# Interface edits in an antibody Fv designed against a Bacillaceae ferredoxin

The target was a ferredoxin from Bacillaceae: MMPYFTWVDKETCIACGLCGAIAENVFDYDDEGLAYGKLDCNKGTSPIPTEDEEEFMEAYESCPTESIKKQSSPYR

The starting Fv, numbered sequentially along each chain, was: VH: QVQLKESGPGLVAPSQSLSITCTVSGFSLTISEVHWVRQPPGKGLEWLGVIWIRGRPHYNSALMSRVSISKDNSKSQVFLKMKSLQTDDTAMYYCARTGFDTGVIGGQSLYWGQGTSVTVSS VL: QAVVTQESALTTSPGETVTLTCRSSTGAITDRHFPNWVQEKPDHLFTGLIGGTSNRMPGVPARFSGSLIGDKAALTITGAQTEDEAIYFCALRYKSAWVFGGGTKLTVL

Folding the sequences together gives this model.
Amino acid sequence: MMPYFTWVDKETCIACGLCGAIAENVFDYDDEGLAYGKLDCNKGTSPIPTEDEEEFMEAYESCPTESIKKQSSPYR
Amino acid sequence: QVQLKESGPGLVAPSQSLSITCTVSGFSLTISEVHWVRQPPGKGLEWLGVIWIRGRPHYNSALMSRVSISKDNSKSQVFLKMKSLQTDDTAMYYCARTGFDTGVIGGQSLYWGQGTSVTVSS
Amino acid sequence: QAVVTQESALTTSPGETVTLTCRSSTGAITDRHFPNWVQEKPDHLFTGLIGGTSNRMPGVPARFSGSLIGDKAALTITGAQTEDEAIYFCALRYKSAWVFGGGTKLTVL
């Protein structure tokens, strides 16, 4: 099973706080309240741990601006 | 003006199914999640589930075998279905929208429908 | 499962300042729980007052304010009015769900 990689597009994020509420092990917020992937400083290069995948998927589905990006290979 | 209005059957016999329609206006279901909540007589509020903007539902784990939430964006309608009703499913049923306030960090605000009464009785 | 606790009843008088509180069994309430305050009036009419800790919703009178005080979320009514007699619920966000307190019955005599 291929792991997921993620990052947040801060240009479209509205700082609603939802993704960190749902998936606190994957997302955190910067000083402006914008979400970012905390595993890898928003680079999309670290695989999401298996134990966090369900909450990650829920956060991905919930994002009101679709600012959370997802793919099955590292971003570069 | 944000508005939500629930419409349901009022009275349901035990073991039957419930269908409630939440009709919304003043916002689009493509940018807002909608929750379902109920309040049994003399009791607290119970969260039933949510439907996300992309159409995926998430349910209260205690009820997930009996609850189904769906929507039709073009009709501005959200649907709650529950099966195998019993008398303790008697409650006021509400749909509620979480609004996300642009320019306010962490702006999550609940907008409520007027509620619809459902009585489960022989 | 988080248990959200509120005062069961409070009594105030017109013109007085009253504060309702909300406590969580999981620990301190923070902005990441997005505390909401909801007013219930007869017959089962729910109106959102406060979103995201302190953000007054559109059309809500300025006498209503929300805050965090220590480990609790708080709703303060500065200069209570007789029409403020109602049941007040706090709601906290835990993952995908809203979790509600038991409600505070506010009496304004």

All structures and effects on binding described here came from computational prediction, and none was measured in a laboratory.

## Light-chain R93K + K95W

Much weaker binding was computed for light-chain R93K + K95W than for the starting design. Light-chain R93 had rested against target L18, and light-chain K95 had formed a salt bridge with target E55. Tryptophan cannot supply that charge, which may have contributed, but the variant could not be placed reliably on the target. The starting sequence remained the working design.

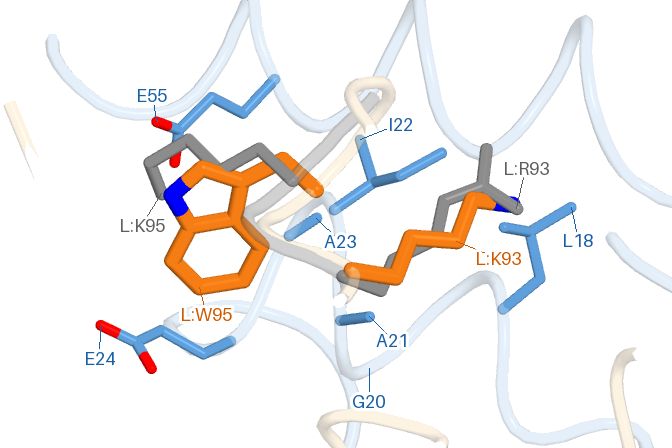
Light-chain R93K + K95W laid onto the earlier pose near target L18, E24 and E55, with old side chains gray, new ones orange and target residues blue. Only one of the repeated predictions is pictured each time, with dashes for its possible hydrogen bonds; a bond that most other predictions lack is treated as absent in the text.

## Heavy-chain R56K

Under heavy-chain R56K, predicted binding was far better, and the edit entered the working design. Like the arginine before it, this CDR-H2 lysine formed a salt bridge with target E58 and lay against target E61. Either cation complements these acidic helix residues, so the contacts did not explain the gain.

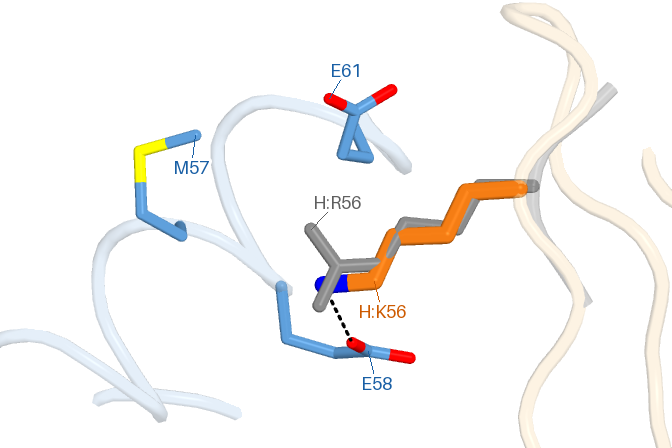
Heavy-chain R56K beside target M57, E58 and E61.

## Heavy-chain I105F + light-chain F34L + R93L

In silico, heavy-chain I105F + light-chain F34L + R93L raised affinity, and all three edits were carried forward. In CDR-H3, isoleucine had touched target E32 and G33, whereas phenylalanine met target G17, Y29 and G33. A flat ring plausibly suited the backbone left accessible by the glycines.

Light-chain L34 kept the contact with target G17, while light-chain position 93 moved from target L18 to A21. Nearby, heavy-chain W52 traded target I22 for L18, which heavy-chain F100 no longer touched. Light-chain S96 reached target I22, and light-chain K95 gained a salt bridge with target E24. No single edit could be credited.

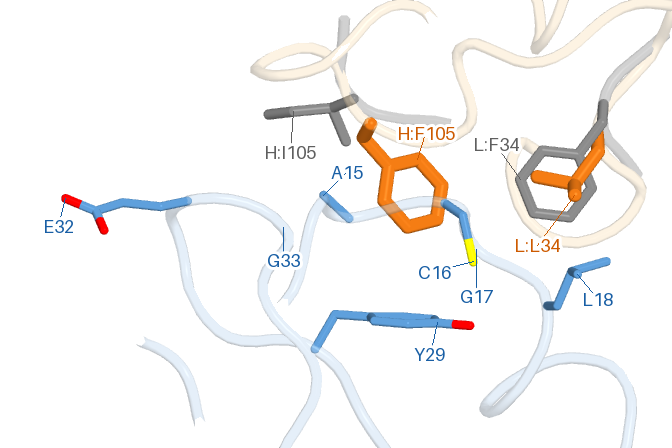
Heavy-chain I105F + light-chain F34L around target G17, Y29, E32 and G33.

## Heavy-chain E33D + F100Y

The heavy-chain E33D + F100Y variant was expected to bind more tightly than the working design, and replaced it. In CDR-H1, glutamate had only grazed target L18, and the shorter aspartate made no lasting contact. In CDR-H3, tyrosine covered the same target loop residues as phenylalanine: I14, C16 and P64. Heavy-chain K56 lost its salt bridge with target E58. These changes left the improvement unexplained.

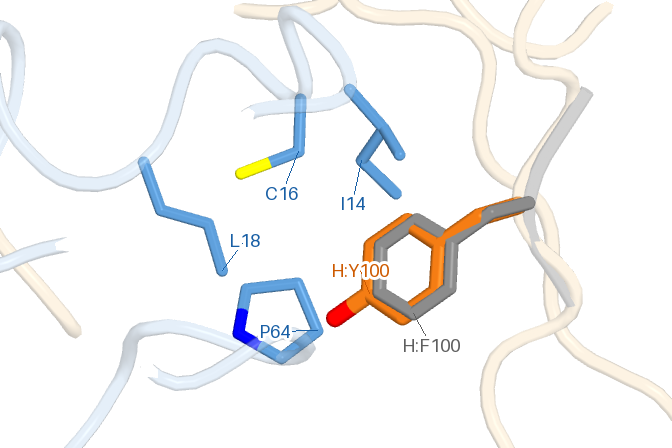
Heavy-chain F100Y with target I14, C16, L18 and P64.

## Heavy-chain F105M + Q108L + light-chain S96G

Modelled binding was severely impaired under heavy-chain F105M + Q108L + light-chain S96G, and the edits were dropped. Methionine left the ring's site on target G17, Y29 and G33 for I14 and C16. Leucine, having no amide, lost the glutamine's hydrogen bond to the target C16 backbone. Serine had contacted target I22 and E58, but glycine only brushed I22. New contacts, including a backbone hydrogen bond between heavy-chain G106 and target C16, apparently did not compensate.

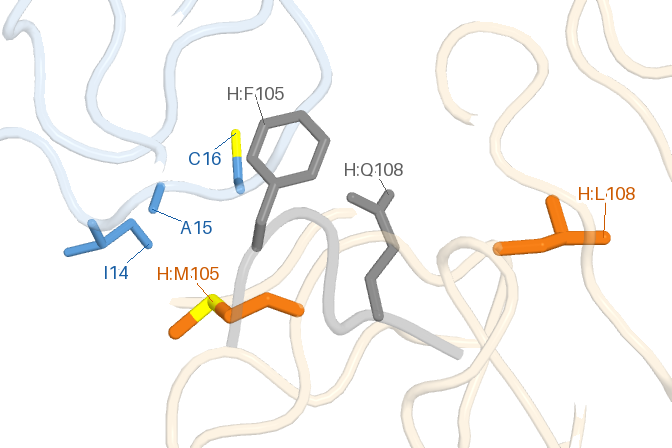
Heavy-chain F105M + Q108L near target I14, A15 and C16, with the old binder laid onto the new pose.

## Heavy-chain W52F + Y100F

The computation for heavy-chain W52F + Y100F gave much weaker binding, so the working design stood. The CDR-H2 tryptophan had contacted target L18, E61 and S62 and hydrogen-bonded to target E58. Phenylalanine is smaller and lacks the indole NH donor. The other edit restored a ring that had earlier made the same contacts as tyrosine. No dependable pose emerged, and the two effects could not be separated.

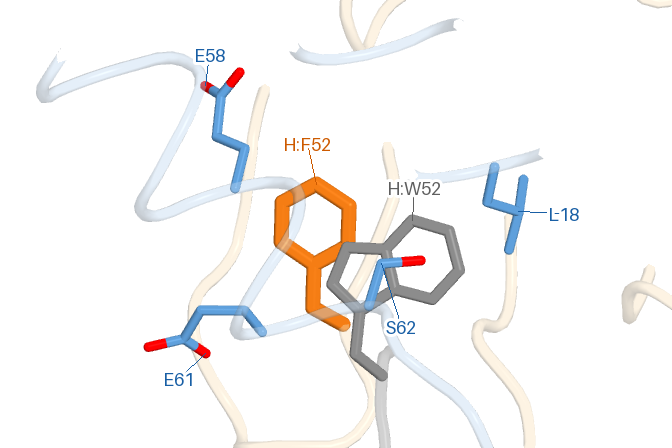
Heavy-chain W52F with target L18, E58, E61 and S62.

## Light-chain R32Q + L34M + L93A

With light-chain R32Q + L34M + L93A, predicted binding was far worse, and the variant was set aside. The CDR-L1 arginine had formed a salt bridge with target D28 and leaned on Y29, while neutral glutamine merely skimmed target G20, A21 and Y29. Methionine kept target G17 and added L18, but alanine lost the leucine's contact with target A21. The missing charge pair and reduced nonpolar contact were both plausible causes.

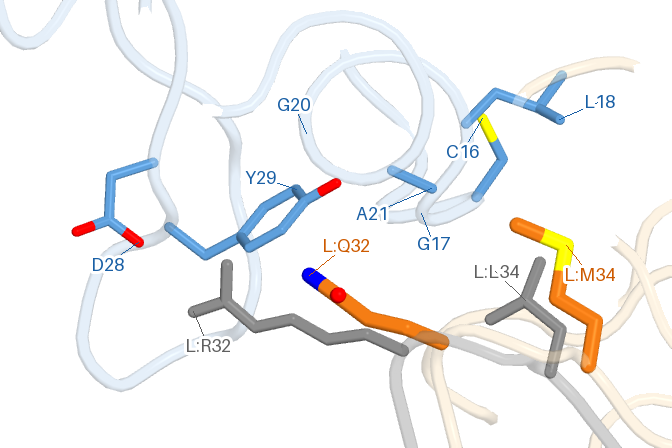
Light-chain R32Q + L34M near target G17, L18, D28 and Y29.

## Heavy-chain D33G + light-chain R32H

In silico, heavy-chain D33G + light-chain R32H lowered affinity sharply, and neither edit was kept. The aspartate had made no stable target contact, although glycine could have loosened its loop. Histidine, shorter than arginine and mostly uncharged, was probably a poor partner for target D28. The modelled complex was too uncertain to confirm either idea.

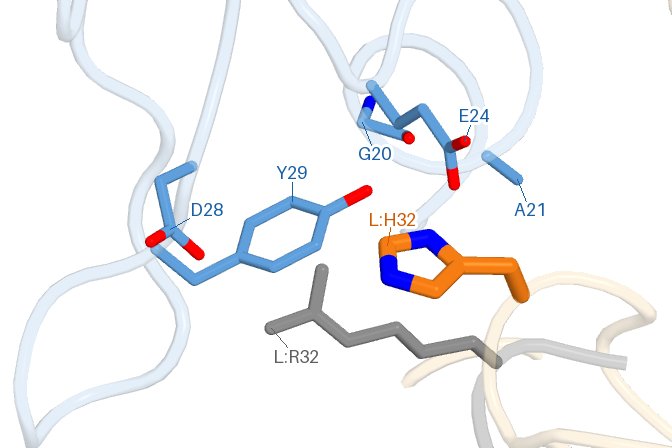
Light-chain R32H with target E24, D28 and Y29.

## Heavy-chain R54M

Compared with the working design, heavy-chain R54M was expected to bind far more weakly, and was rejected. Arginine had lain along target Y60, E61 and E66, with a hydrogen bond to Y60 and a salt bridge to E66. Methionine instead touched target T65 and E66 and made a backbone hydrogen bond with P64. Heavy-chain I53, heavy-chain T102 and light-chain L93 also lost target E66, I14 and A21, respectively. This isolated edit suggested that the charged, hydrogen-bonding tip of arginine helped seat the wider interface.

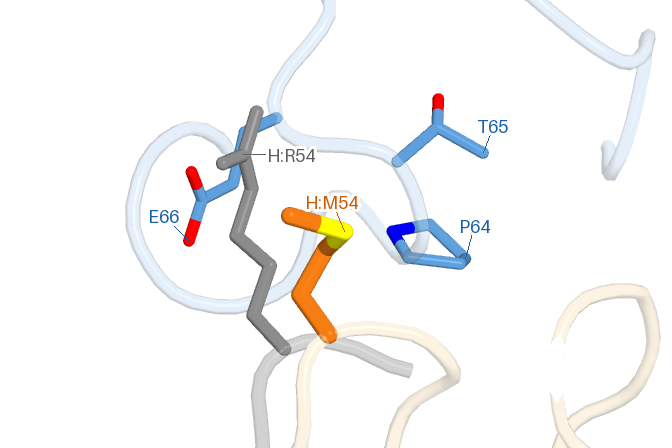
Heavy-chain R54M near target P64, T65 and E66, with the old binder laid onto the new pose.

## Heavy-chain Y100W + F105H + light-chain S96W

Predicted binding was greatly impaired by heavy-chain Y100W + F105H + light-chain S96W, leaving the working design unchanged. The tryptophans added bulk where tyrosine had met target I14, C16 and P64 and where serine had met target I22 and E58. Histidine replaced the phenylalanine beside target Y29 with a more polar ring. Crowding or polarity may have been responsible, but no trustworthy pose was available to show it.

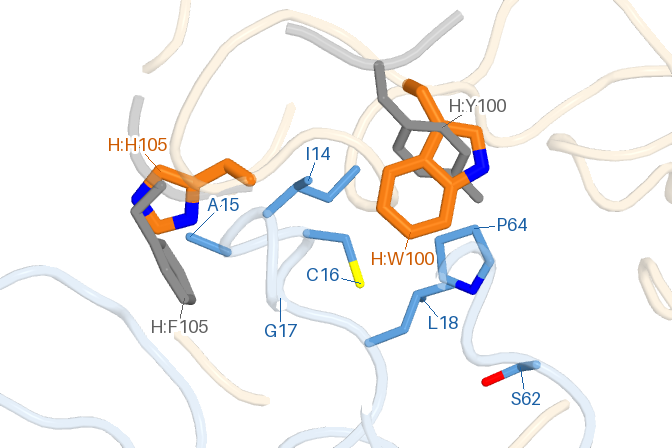
Heavy-chain Y100W + F105H with target I14, C16, G17 and P64.

## Heavy-chain W52T + F105I + light-chain K95R

Far weaker binding was computed for heavy-chain W52T + F105I + light-chain K95R, which was discarded. The heavy-chain edits removed aromatic rings from two patches, one around target L18 and S62 and the other around target G17 and Y29. Arginine retained the charge that had paired with target E55. Ring loss seemed the likelier cause, although the new contacts could not be established.

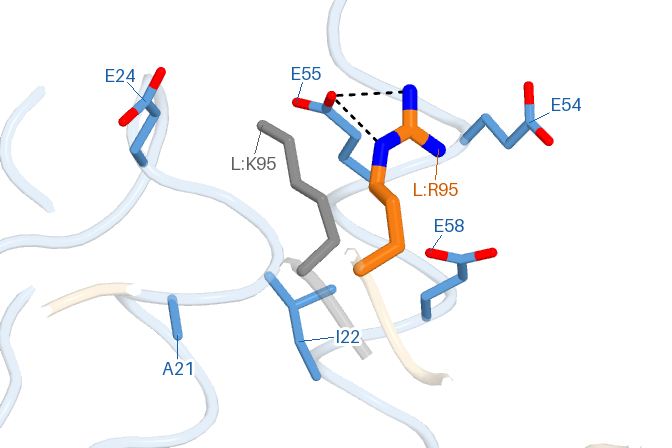
Light-chain K95R among target E24, E54, E55 and E58.

## Heavy-chain F105Y

Under heavy-chain F105Y, modelled binding was much worse, and phenylalanine was retained. Tyrosine still contacted target G17 and Y29 but no longer reached G33. Heavy-chain Q108 lost its hydrogen bond to target C16, and heavy-chain I53 and T102 parted from target E66 and I14. Because only a hydroxyl had been added, the site appeared to tolerate little extra length or polarity at the ring's tip.

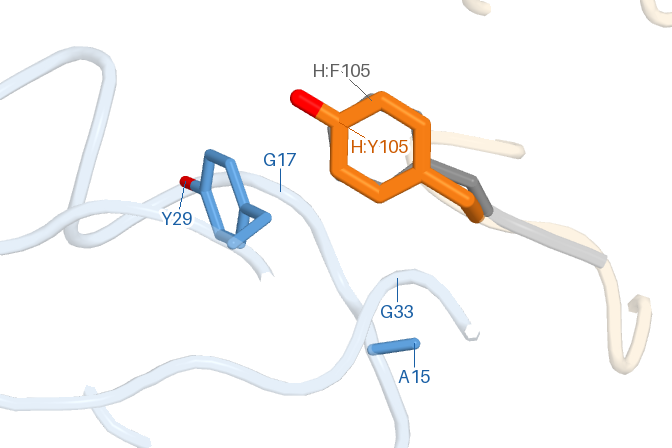
Heavy-chain F105Y with target A15, G17, Y29 and G33.

## Heavy-chain K56R + F105L

In silico, heavy-chain K56R + F105L reduced affinity greatly, and the pair was not adopted. Arginine kept target E61, added M57 and restored the salt bridge with E58. Leucine touched target A15 and Y29 but neither of the glycines that the ring had covered. Either edit could have contributed, since arginine had already fared much worse than lysine when that position alone differed.

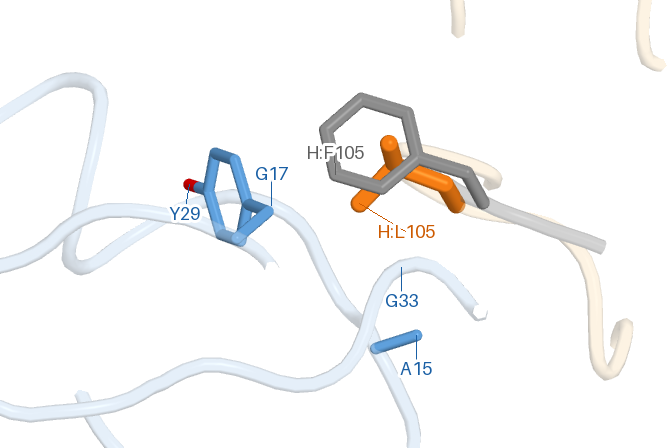
Heavy-chain F105L beside target A15, G17, Y29 and G33.

## Heavy-chain R54V + F105R + light-chain S96G

The heavy-chain R54V + F105R + light-chain S96G variant was expected to bind much more weakly than the working design, which stayed in place. Valine could not reproduce the polar bonds to target Y60 and E66. Arginine replaced the nonpolar ring on target G17, Y29 and G33 with a charge, and glycine removed the side chain near target I22 and E58. Without a reliable bound structure, these remained possible explanations only.

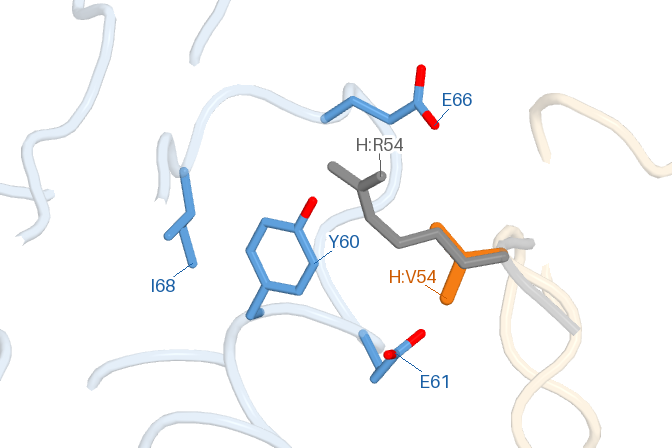
Heavy-chain R54V laid onto the earlier pose near target Y60, E61, E66 and I68.

## Heavy-chain W52E + F105L

Computed binding was strongly impaired under heavy-chain W52E + F105L, and both edits were dropped. Glutamate hydrogen-bonded to target S62 but lost the tryptophan's contacts with L18, E58 and E61, and its charge may have been repelled by that acidic helix. Leucine held target Y29 and G33 but not G17. Heavy-chain R54 also left target Y60 and bonded to the backbones of target E61 and C63, while heavy-chain K56 gained a salt bridge with target E61.

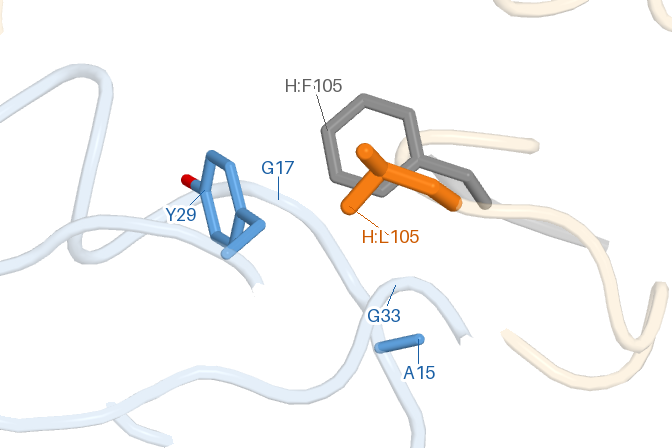
Heavy-chain F105L with target A15, G17, Y29 and G33.

## Heavy-chain E33D + R56K + F100Y + I105F + light-chain F34L + R93L

The best design overall carried these six edits. Its interface was modelled with confidence, and its predicted binding was far better than that of the starting Fv.

Its sequence was: VH: QVQLKESGPGLVAPSQSLSITCTVSGFSLTISDVHWVRQPPGKGLEWLGVIWIRGKPHYNSALMSRVSISKDNSKSQVFLKMKSLQTDDTAMYYCARTGYDTGVFGGQSLYWGQGTSVTVSS VL: QAVVTQESALTTSPGETVTLTCRSSTGAITDRHLPNWVQEKPDHLFTGLIGGTSNRMPGVPARFSGSLIGDKAALTITGAQTEDEAIYFCALLYKSAWVFGGGTKLTVL

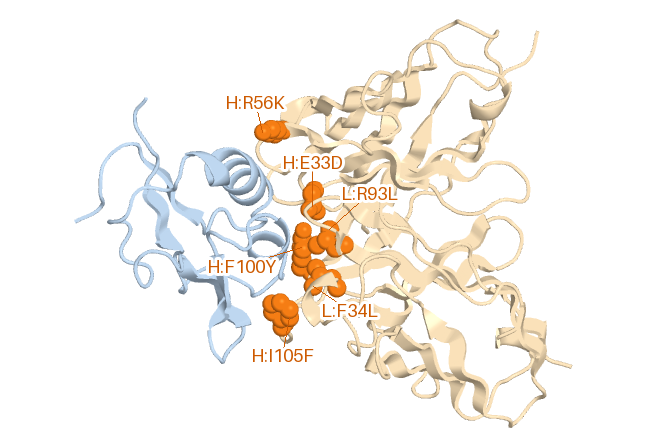
The whole final complex, with the target pale blue, the binder pale orange and side chains that differ from the start as orange spheres.

The predictions favored positive side chains facing the target's acidic surface: heavy-chain R54 at target E66, heavy-chain K56 near target E61, and light-chain R32 and K95 at target D28 and E55. Single edits supported the two heavy-chain choices, and the preference for lysine over arginine at position 56 indicated that charge alone was insufficient.

They also favored heavy-chain aromatics: W52 against target L18 and the acidic helix, Y100 over target I14, C16 and P64, and F105 across target G17, Y29 and G33. Heavy-chain G106 and Q108 supplied hydrogen bonds to the target loop backbone, while light-chain L34, L93 and S96 provided compact contacts with target G17, A21 and I22.

The clearest changes to avoid were heavy-chain R54M and F105Y. Replacing heavy-chain W52 or Q108, removing the charge of light-chain R32 or K95, and placing glycine or tryptophan at light-chain position 96 were also disfavored, although each was seen only alongside other edits.